# Substitutions at the interface of an antibody Fv with Aste57867_16043

The target was the Aste57867_16043 protein from Aphanomyces.

Target sequence: MLYREAAALVEDAAAYESRGEYERAAETFILAASGLESATDSEPDPKIQQLLRIKAREVESWGVNLYAWLEQGQPGTVPVRRAGSVLVVAETH

Starting Fv, with heavy chain (HC) and light chain (LC) each numbered sequentially: VH: EVQLQQSGPELVKPGASVKISCKASGYDFWGYNINWMKQSPEKSLEWIGEIYPSDGITTDNQKFKAKATLTVDKSSSTAYMQLKSLTSEDSAVYYCARGRGIYWGQGTSVTVSS VL: DIVLTQSPASLAVSLGQRATISCRASESLRLGSLQLLQWYQQKPGQPPKVLIYAASNPASGVPARFSGSGSGTDFSLNIHPVEEDDIAMYFCQQLLGNKRTFGGGTKLEIK

Folding the sequences together gives this model.
Amino acid sequence: MLYREAAALVEDAAAYESRGEYERAAETFILAASGLESATDSEPDPKIQQLLRIKAREVESWGVNLYAWLEQGQPGTVPVRRAGSVLVVAETH
Amino acid sequence: EVQLQQSGPELVKPGASVKISCKASGYDFWGYNINWMKQSPEKSLEWIGEIYPSDGITTDNQKFKAKATLTVDKSSSTAYMQLKSLTSEDSAVYYCARGRGIYWGQGTSVTVSS
Amino acid sequence: DIVLTQSPASLAVSLGQRATISCRASESLRLGSLQLLQWYQQKPGQPPKVLIYAASNPASGVPARFSGSGSGTDFSLNIHPVEEDDIAMYFCQQLLGNKRTFGGGTKLEIK
């Protein structure tokens, strides 16, 4: 999966979450994280590769937290995403 | 309380169609996908497909693409599965489930006999 | 398609002993840190009930005697100690792709 495709999935997942579509958000965050991992594997610059890996783990944690919450029957309130380092990758094309 | 109430048992002839309903309550219907499963008399489970009520997008198991059509009616909080061109091989219990399967309907028995 | 092979198809275990059910996938079910395999219990006349999600996490209200383990292609459900209430069918399911598949099922009986 290309970085651009994975980044679009992160945006889609965030939109699903904001609308209360938590099942679809969780699935889409997890898929996006897998895509970021794939983009990390093909990235030749080790500085960019490390930033992508950090972002991939962050996005994965967002999906995992929603998934766990859903599978436990949605106890309490929806998990709040913690803002970490935000990787802003300029469009290179 | 989240509930998925399915329509009652169906006894039908070969070649007919049936439409199974799955009425949701206790949550925001538009916010969660509905999955459909077939359980044969030998108890094997097969996933038929899923539908997202928010936009009607489906993901279908290729095996069932010609057999099953998934739809939703947001105004009634109801998901539907239509099975067409029924044969004895379609005799099974059919389930709807919300999301990854924490909530299931009670099942709908479909019996195809001549 | 990802094929899940459950074994055994039928298992008889004495009360208080350990039951182990295997699920083998035709390809890895790993997605990041997750193992996208789910275990279900189904009692006669009832829909399936989730026991274990993401290979090893018990669902809400599931007794501690149920545990899941494994990664990649090889997964197990363990029941210890086996109780009479555990007489049921057990299924694994993969949730990795856009197509979800189930194992063939395992019938647990008390001998």
């Amino acid at each position: 999966m290309l970085y651009r495709e994975a980044a679009a999935l992160v945006e889609d997942a965030a939109a699903y979450e904001s609308r209360g579509e938590y099942e679809r958000a969780a699935e889409t965050f997890i898929l996006a994280a897998s895509g970021l991992e794939s983009a990390t594997d093909s990235e030749p610059d080790p500085k960019i590769q490390q930033l992508l890996r950090i972002k991939a783990r962050e996005v994965e944690s967002w999906g995992v937290n929603l998934y766990a919450w859903l599978e436990q029957g949605q106890p309490g309130t929806v998990p709040v995403r913690r803002a970490g380092s935000v990787l802003v990758v300029a469009e290179t094309h | 309380e989240v509930q998925l109430q399915q329509s009652g048992p169906e006894l039908v002839k070969p070649g007919a169609s049936v439409k199974i309903s799955c009425k949701a309550s206790g949550y925001d219907f538009w916010g969660y996908n509905i999955n459909w499963m077939k359980q044969s008399p030998e108890k094997s489970l097969e996933w038929i497909g899923e539908i997202y009520p928010s936009d009607g997008i489906t993901t279908d198991n290729q095996k069932f693409k010609a057999k099953a059509t998934l739809t939703v009616d947001k105004s009634s909080s109801t998901a539907y599965m239509q099975l067409k061109s029924l044969t004895s091989e379609d005799s099974a219990v059919y389930y709807c489930a919300r999301g990854r399967g924490i909530y299931w309907g009670q099942g709908t028995s479909v019996t195809v006999s001549s | 398609d990802i094929v899940l092979t459950q074994s055994p198809a039928s298992l008889a275990v004495s009360l208080g002993q350990r039951a182990t059910i295997s699920c083998r996938a035709s390809e890895s079910l790993r997605l990041g840190s997750l193992q996208l395999l789910q275990w279900y219990q189904q009692k006669p006349g009832q829909p399936p009930k989730v026991l274990i999600y993401a290979a090893s996490n018990p669902a809400s209200g599931v007794p501690a005697r149920f545990s899941g383990s494994g990664s990649g292609t090889d997964f197990s459900l363990n029941i210890h100690p086996v109780e009479e209430d555990d007489i049921a069918m057990y299924f694994c399911q993969q949730l990795l792709g856009n197509k979800r598949t189930f194992g063939g099922g395992t019938k647990l009986e008390i001998k």

All structures and binding outcomes described here were computational predictions, and none was measured.

## CDR-H2 and CDR-L1

The HC Y52→R variant was predicted to bind far more weakly than the starting design. In CDR-H2, the tyrosine had rested against target R24 and hydrogen-bonded to target E27. Repulsion between the new arginine and R24 was a possible cause, but the variant could not be placed reliably on the target.

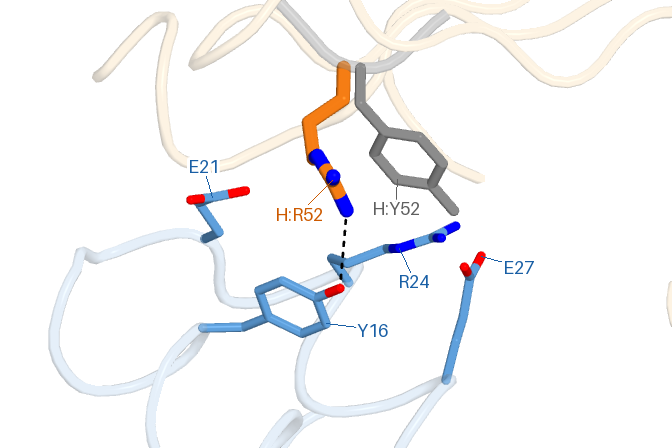
HC Y52→R, with the old side chain in gray, the new one in orange, and target Y16, E21, R24 and E27 in blue. Only one of the repeated predictions is pictured each time, with dashes for its possible hydrogen bonds; a bond that most other predictions lack is treated as absent in the text.

With LC G32→V, in CDR-L1, the modelled interaction became stronger. Glycine had only grazed target E37 and E60, whereas valine packed against target A33, S34 and E60. A small branched side chain probably filled space left empty on this helical surface. This variant became the working design, the basis for further substitutions and comparisons.

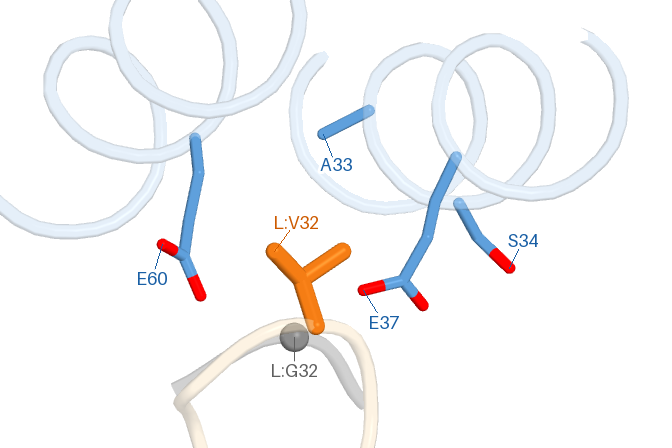
LC G32→V beside target A33, S34, E37 and E60.

HC Y52→N left predicted binding about the same. Asparagine hydrogen-bonded to target R24 in place of the tyrosine's contacts with R24 and E27. The backbones of HC W30 and G31 also gained hydrogen bonds to R24, while HC S54 lost its bond to target E21. These gains and losses may have balanced, and the working design kept tyrosine.

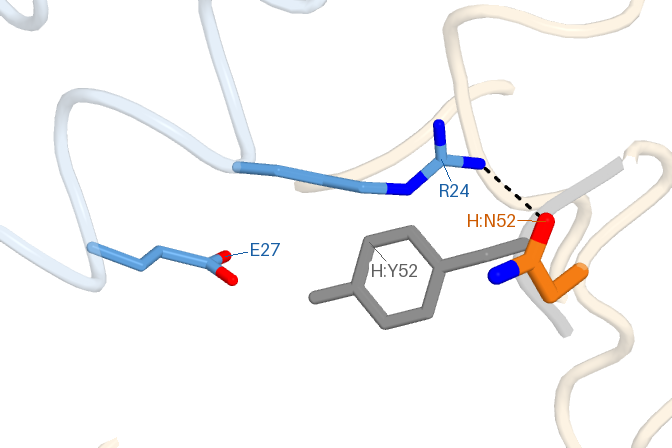
HC Y52→N with target R24 and E27.

A variant combining HC Y52→D and HC I57→W was predicted to bind far more weakly. It removed the tyrosine's contacts and put a large ring where isoleucine had only brushed target R24. No dependable model of the complex emerged, so the loss could not be traced to particular new contacts or to either substitution.

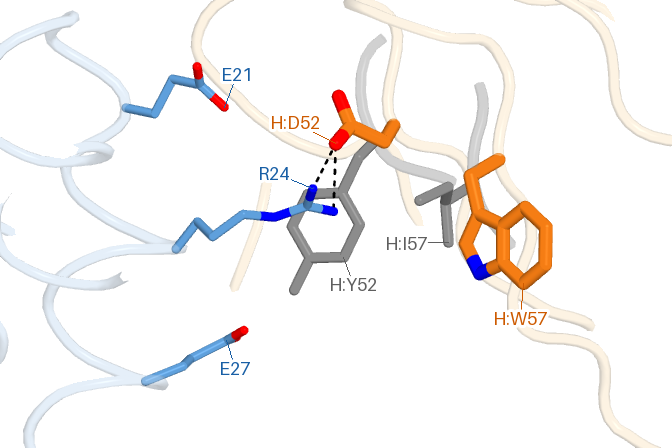
HC Y52→D and HC I57→W near target E21, R24 and E27.

## CDR-H3, CDR-H1 and CDR-L2

When HC G99→A and HC I102→A were made together in CDR-H3, the modelled interaction weakened. HC A99 pressed more closely on target E23 than glycine had, but HC A102 scarcely reached target E71, against which isoleucine had packed. Nearby, HC R100 lost its salt bridge and backbone hydrogen bond to E23, and HC R98 its hydrogen bond to target Q74. Either the shorter side chain or a disturbed loop could have been responsible.

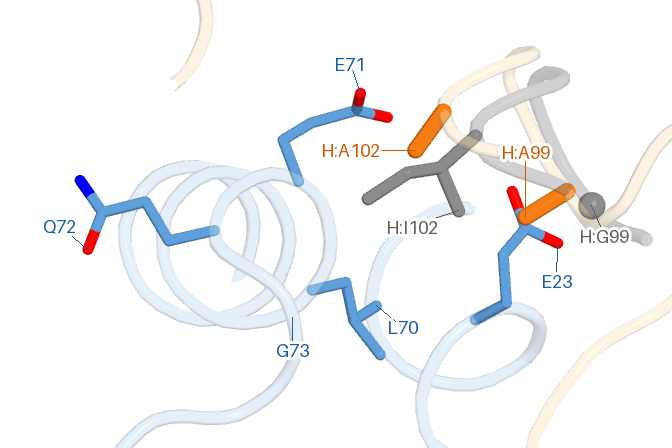
HC G99→A and HC I102→A with target E23, L70, E71, Q72 and G73.

Pairing HC Y32→T with LC S60→H gave weaker predicted binding. The CDR-H1 tyrosine had both packed against and hydrogen-bonded to target Q74, while threonine made only marginal contact with target E23. In CDR-L2, histidine lay against target Q72 much as serine had. The contacts pointed to the missing tyrosine as the likelier cause, although it was not replaced alone.

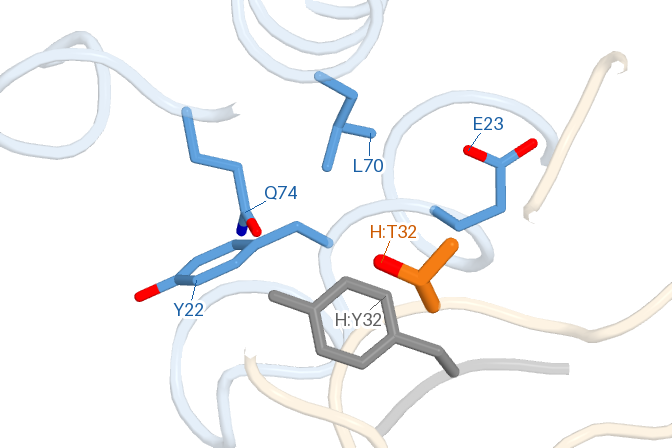
HC Y32→T among target Y22, E23, L70 and Q74.

## CDR-L1 around target E37 and E60

LC V32→Y weakened the modelled interaction greatly. Tyrosine kept the packing against target A33, S34 and E60, extended it to A56 and E37, and hydrogen-bonded to E37. Meanwhile, LC R30 lost its salt bridge to that glutamate. The ring may have been too bulky for the site, but the contacts alone did not explain so large a decline.

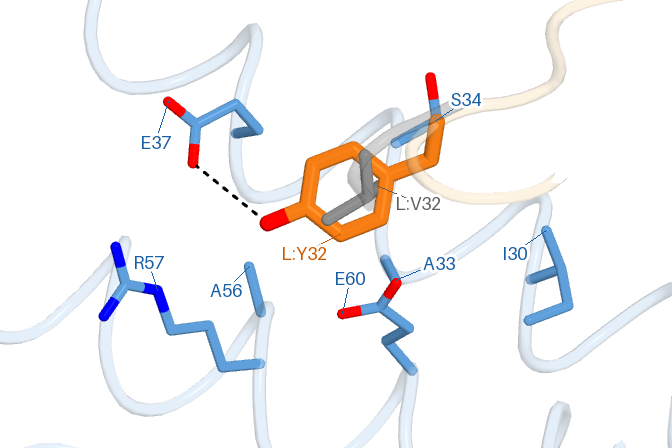
LC V32→Y with target residues including A33, S34, E37, A56 and E60.

The variant carrying LC V32→K and LC P58→Q was predicted to bind much more weakly. Lysine took over the salt bridge to target E37 from LC R30 but lacked valine's packing against target A33, and LC L31 lost its packing against target S34. At LC 58, glutamine preserved the backbone hydrogen bond to target Q72. A long, charged side chain seemed a poor fit at LC 32, though a contribution from the glutamine could not be excluded.

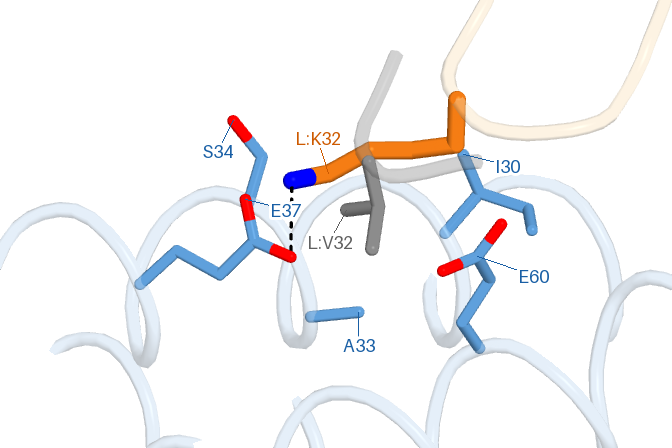
LC V32→K facing target I30, A33, S34, E37 and E60.

With HC Y52→Q and LC L34→V together, the modelled interaction became far weaker. Glutamine packed against and hydrogen-bonded to target R24 but did not replace the tyrosine's bond to target E27. Valine lay against target E60 and V64, without leucine's reach to I30 and Y67. The salt bridge from HC R100 to target E23 also disappeared. Both sites had given up contacts, and their shares of the loss could not be separated.

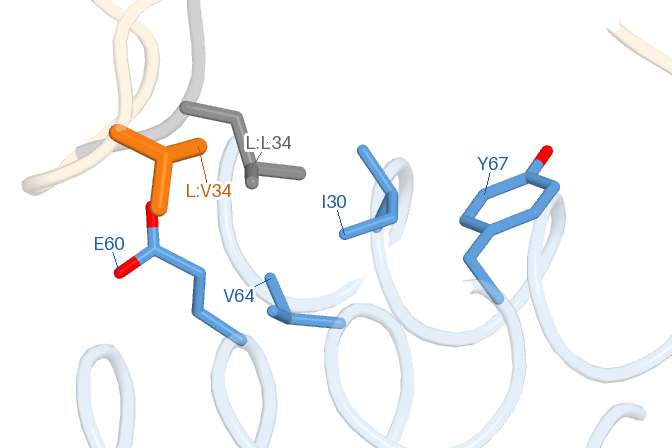
LC L34→V with target I30, E60, V64 and Y67.

## Polar contacts of the heavy and light chains

HC S54→W combined with HC D55→E was predicted to bind more weakly. Tryptophan exchanged serine's hydrogen bond to target E21 for packing against target R19 and E21. Glutamate kept the salt bridge to target R24 and added one to R19, but also brought its negative charge close to E21. This patch of mixed charges may have been better served by the shorter polar pair, which was retained.

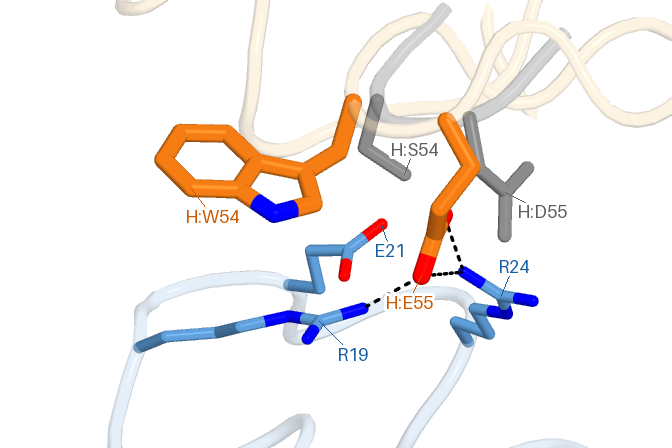
HC S54→W and HC D55→E beside target R19, E21 and R24.

After LC Q38→R, the modelled interaction was weaker. Both the glutamine of the working design and the new arginine made only slight contact with target E71, and no salt bridge formed there. Elsewhere, HC Y32 gained packing against target L70. These contacts offered no clear reason for the decline.

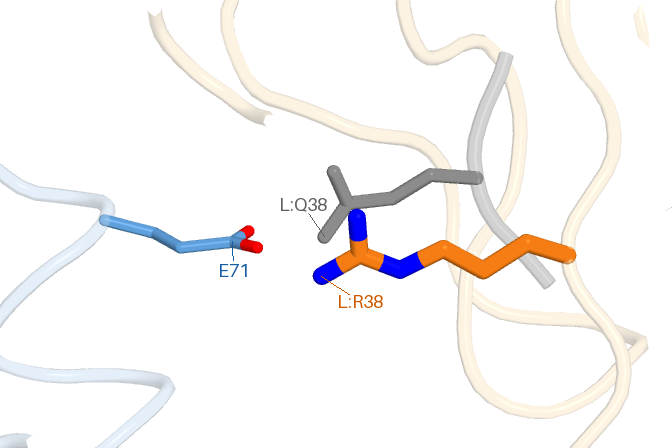
LC Q38→R near target E71.

HC N33→D made little difference to predicted binding. Asparagine had sat at the fringe of target E23 and E27, and aspartate placed a like charge near both, while HC R100 lost its backbone hydrogen bond to E23. The contacts did not explain why this was tolerated, and the substitution was not carried forward.

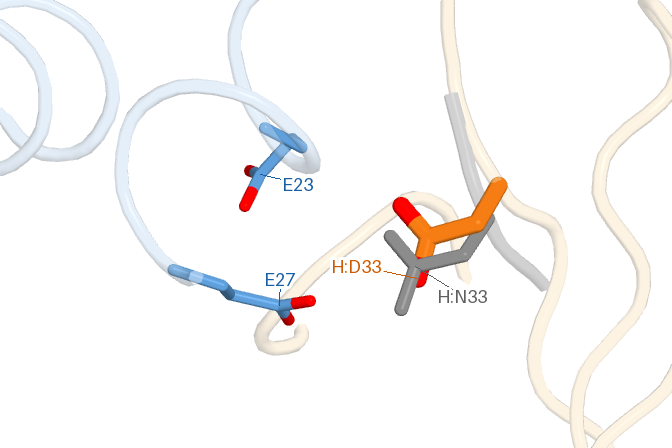
HC N33→D with target E23 and E27.

The LC S33→Q and LC S60→L variant was predicted to bind about as tightly as the working design. Glutamine kept the backbone hydrogen bond to target E60 but traded serine's side-chain bond for packing against target R57. Leucine stayed against target Q72 and added a main-chain hydrogen bond with target E71. The salt bridge from LC R30 to target E37 was lost. The changes appeared to offset one another, and neither substitution was kept.

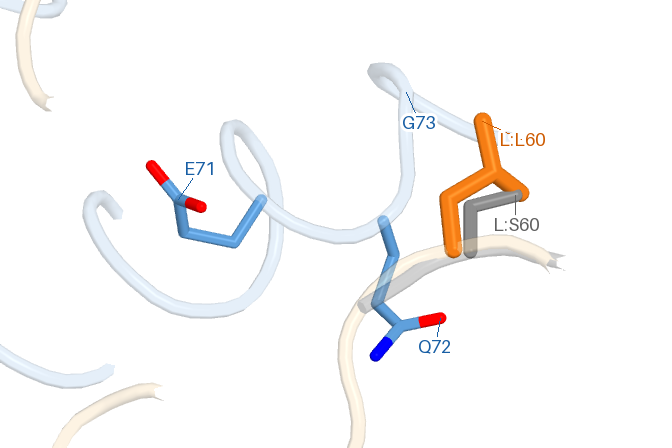
LC S60→L alongside target E71, Q72 and G73.

HC Y52→H weakened the modelled interaction. Histidine still lay against target R24 but made no hydrogen bond to target E27. Its smaller ring probably could not span the distance covered by the tyrosine hydroxyl, suggesting that packing against R24 was only part of the tyrosine's role.

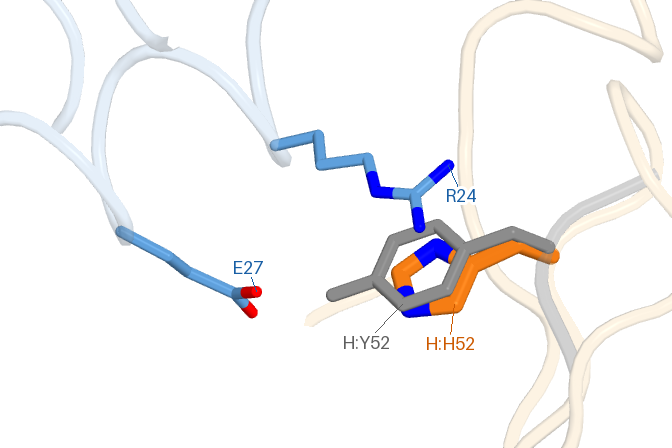
HC Y52→H facing target R24 and E27.

With LC P58→A, predicted binding was essentially unchanged. The hydrogen bond to target Q72 came from the backbone and survived the substitution, and LC S60 gained a bond to the Q72 main chain. The proline ring therefore seemed dispensable, although it stayed in the working design.

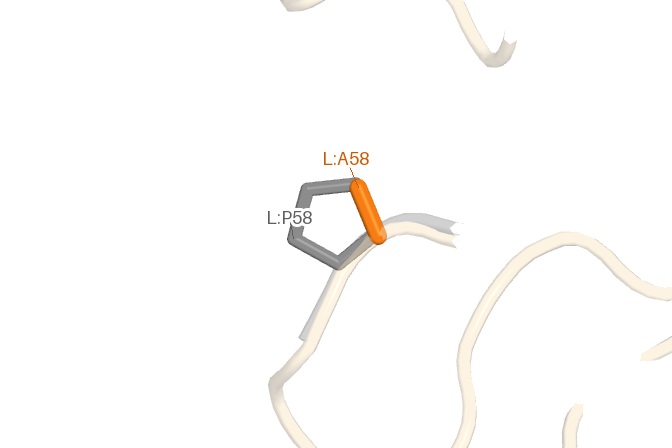
LC P58→A, with no target residue near enough to be drawn.

## CDR-L1, CDR-H1 and CDR-H2

The LC L34→I variant was predicted to bind more tightly. Isoleucine kept the backbone hydrogen bond to target E60 and the packing against target V64 and Y67, while exchanging packing on I30 for packing on E60. LC V32 also reached target R57. Branching nearer the backbone may have seated the loop better without sacrificing side-chain volume. The salt bridge from LC R30 to target E37 was lost here too, so its loss alone was unlikely to explain the earlier declines at LC 32. Isoleucine joined LC V32 in the working design.

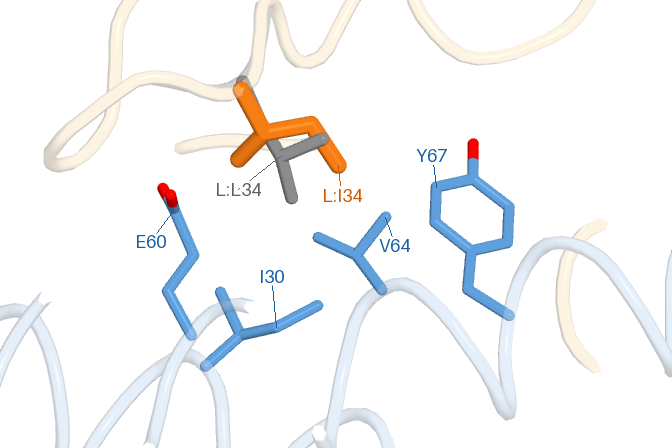
LC L34→I among target I30, E60, V64 and Y67.

HC W30→I and HC G31→S together strengthened the modelled interaction. Isoleucine largely gave up tryptophan's packing against target E21. Serine, where glycine had made only glancing contacts, formed a main-chain hydrogen bond with target E23 and a further bond to target Q74. HC Y32 gained a hydrogen bond to the backbone of target L70, and the HC N33 backbone gained one to E23, while HC Y32 and R98 lost theirs to Q74. CDR-H1 appeared to have settled into a new arrangement, which could not be credited to either substitution alone. Both entered the working design.

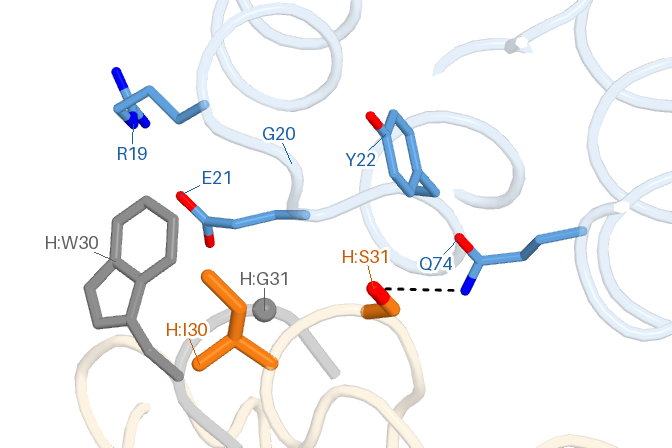
HC W30→I and HC G31→S with target R19, G20, E21, Y22 and Q74.

On this background, HC Y52→N was predicted to bind more weakly. Tyrosine had packed against target R24 and E27 and hydrogen-bonded to E27, whereas asparagine retained only the packing against R24. The new hydrogen bonds to R24 that had accompanied this substitution earlier did not reappear. Its cost may thus have depended on whether the neighbouring CDR-H1 could compensate.

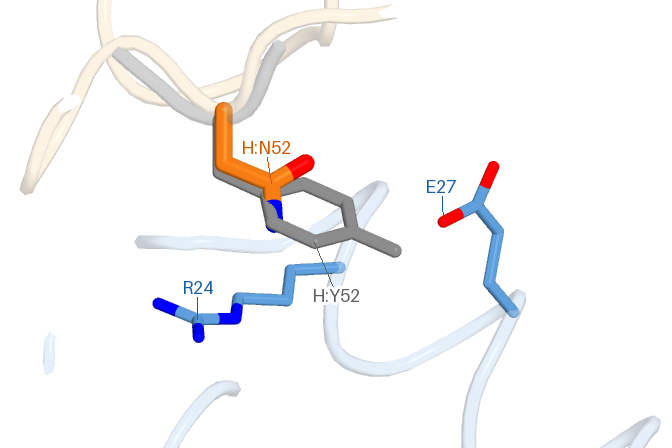
HC Y52→N beside target R24 and E27.

## The interface as a whole

The best design carried HC W30→I, HC G31→S, LC G32→V and LC L34→I. It was predicted to bind far more tightly than the starting Fv, and its interface was modelled with confidence.

Final Fv: VH: EVQLQQSGPELVKPGASVKISCKASGYDFISYNINWMKQSPEKSLEWIGEIYPSDGITTDNQKFKAKATLTVDKSSSTAYMQLKSLTSEDSAVYYCARGRGIYWGQGTSVTVSS VL: DIVLTQSPASLAVSLGQRATISCRASESLRLVSIQLLQWYQQKPGQPPKVLIYAASNPASGVPARFSGSGSGTDFSLNIHPVEEDDIAMYFCQQLLGNKRTFGGGTKLEIK

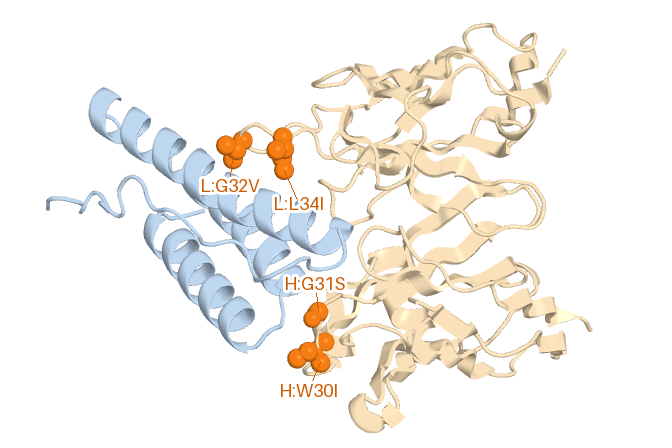
The whole final complex, with the target in pale blue, the Fv in pale orange and the side chains that differ from the start as orange spheres.

The predictions favored compact aliphatic side chains in CDR-L1, against the helical surface running from target I30, A33 and S34 to E60 and V64. LC L31, V32 and I34 supplied this packing, with LC S33 hydrogen-bonding to E60. Fit seemed to matter more than added contact: valine was preferred to both glycine and tyrosine at LC 32, and isoleucine to leucine at LC 34.

On the heavy chain, the predictions favored hydrogen-bonding groups facing target E21, E23, R24, E27 and Q74. These included a small polar serine at HC 31, tested only with isoleucine at HC 30, and tyrosine at HC 32 against target L70 and Q74. No replacement improved on HC Y52, whose ring and hydroxyl engaged R24 and E27 together. Short polar residues at HC 54 and 55 met E21 and R24, and HC I102 packed against target E71. Salt bridges from LC R30 to target E37 and from LC R100 to E27 were also present, though neither arginine was substituted.

The predictions argued against a bulky ring at LC 32, arginine at LC 38, and arginine or histidine at HC 52, as well as asparagine there once CDR-H1 had changed. Less certainly, because the evidence came from paired substitutions, they disfavored lysine at LC 32, larger residues at HC 54 and 55, and smaller ones at LC 34, HC 32 and HC 102.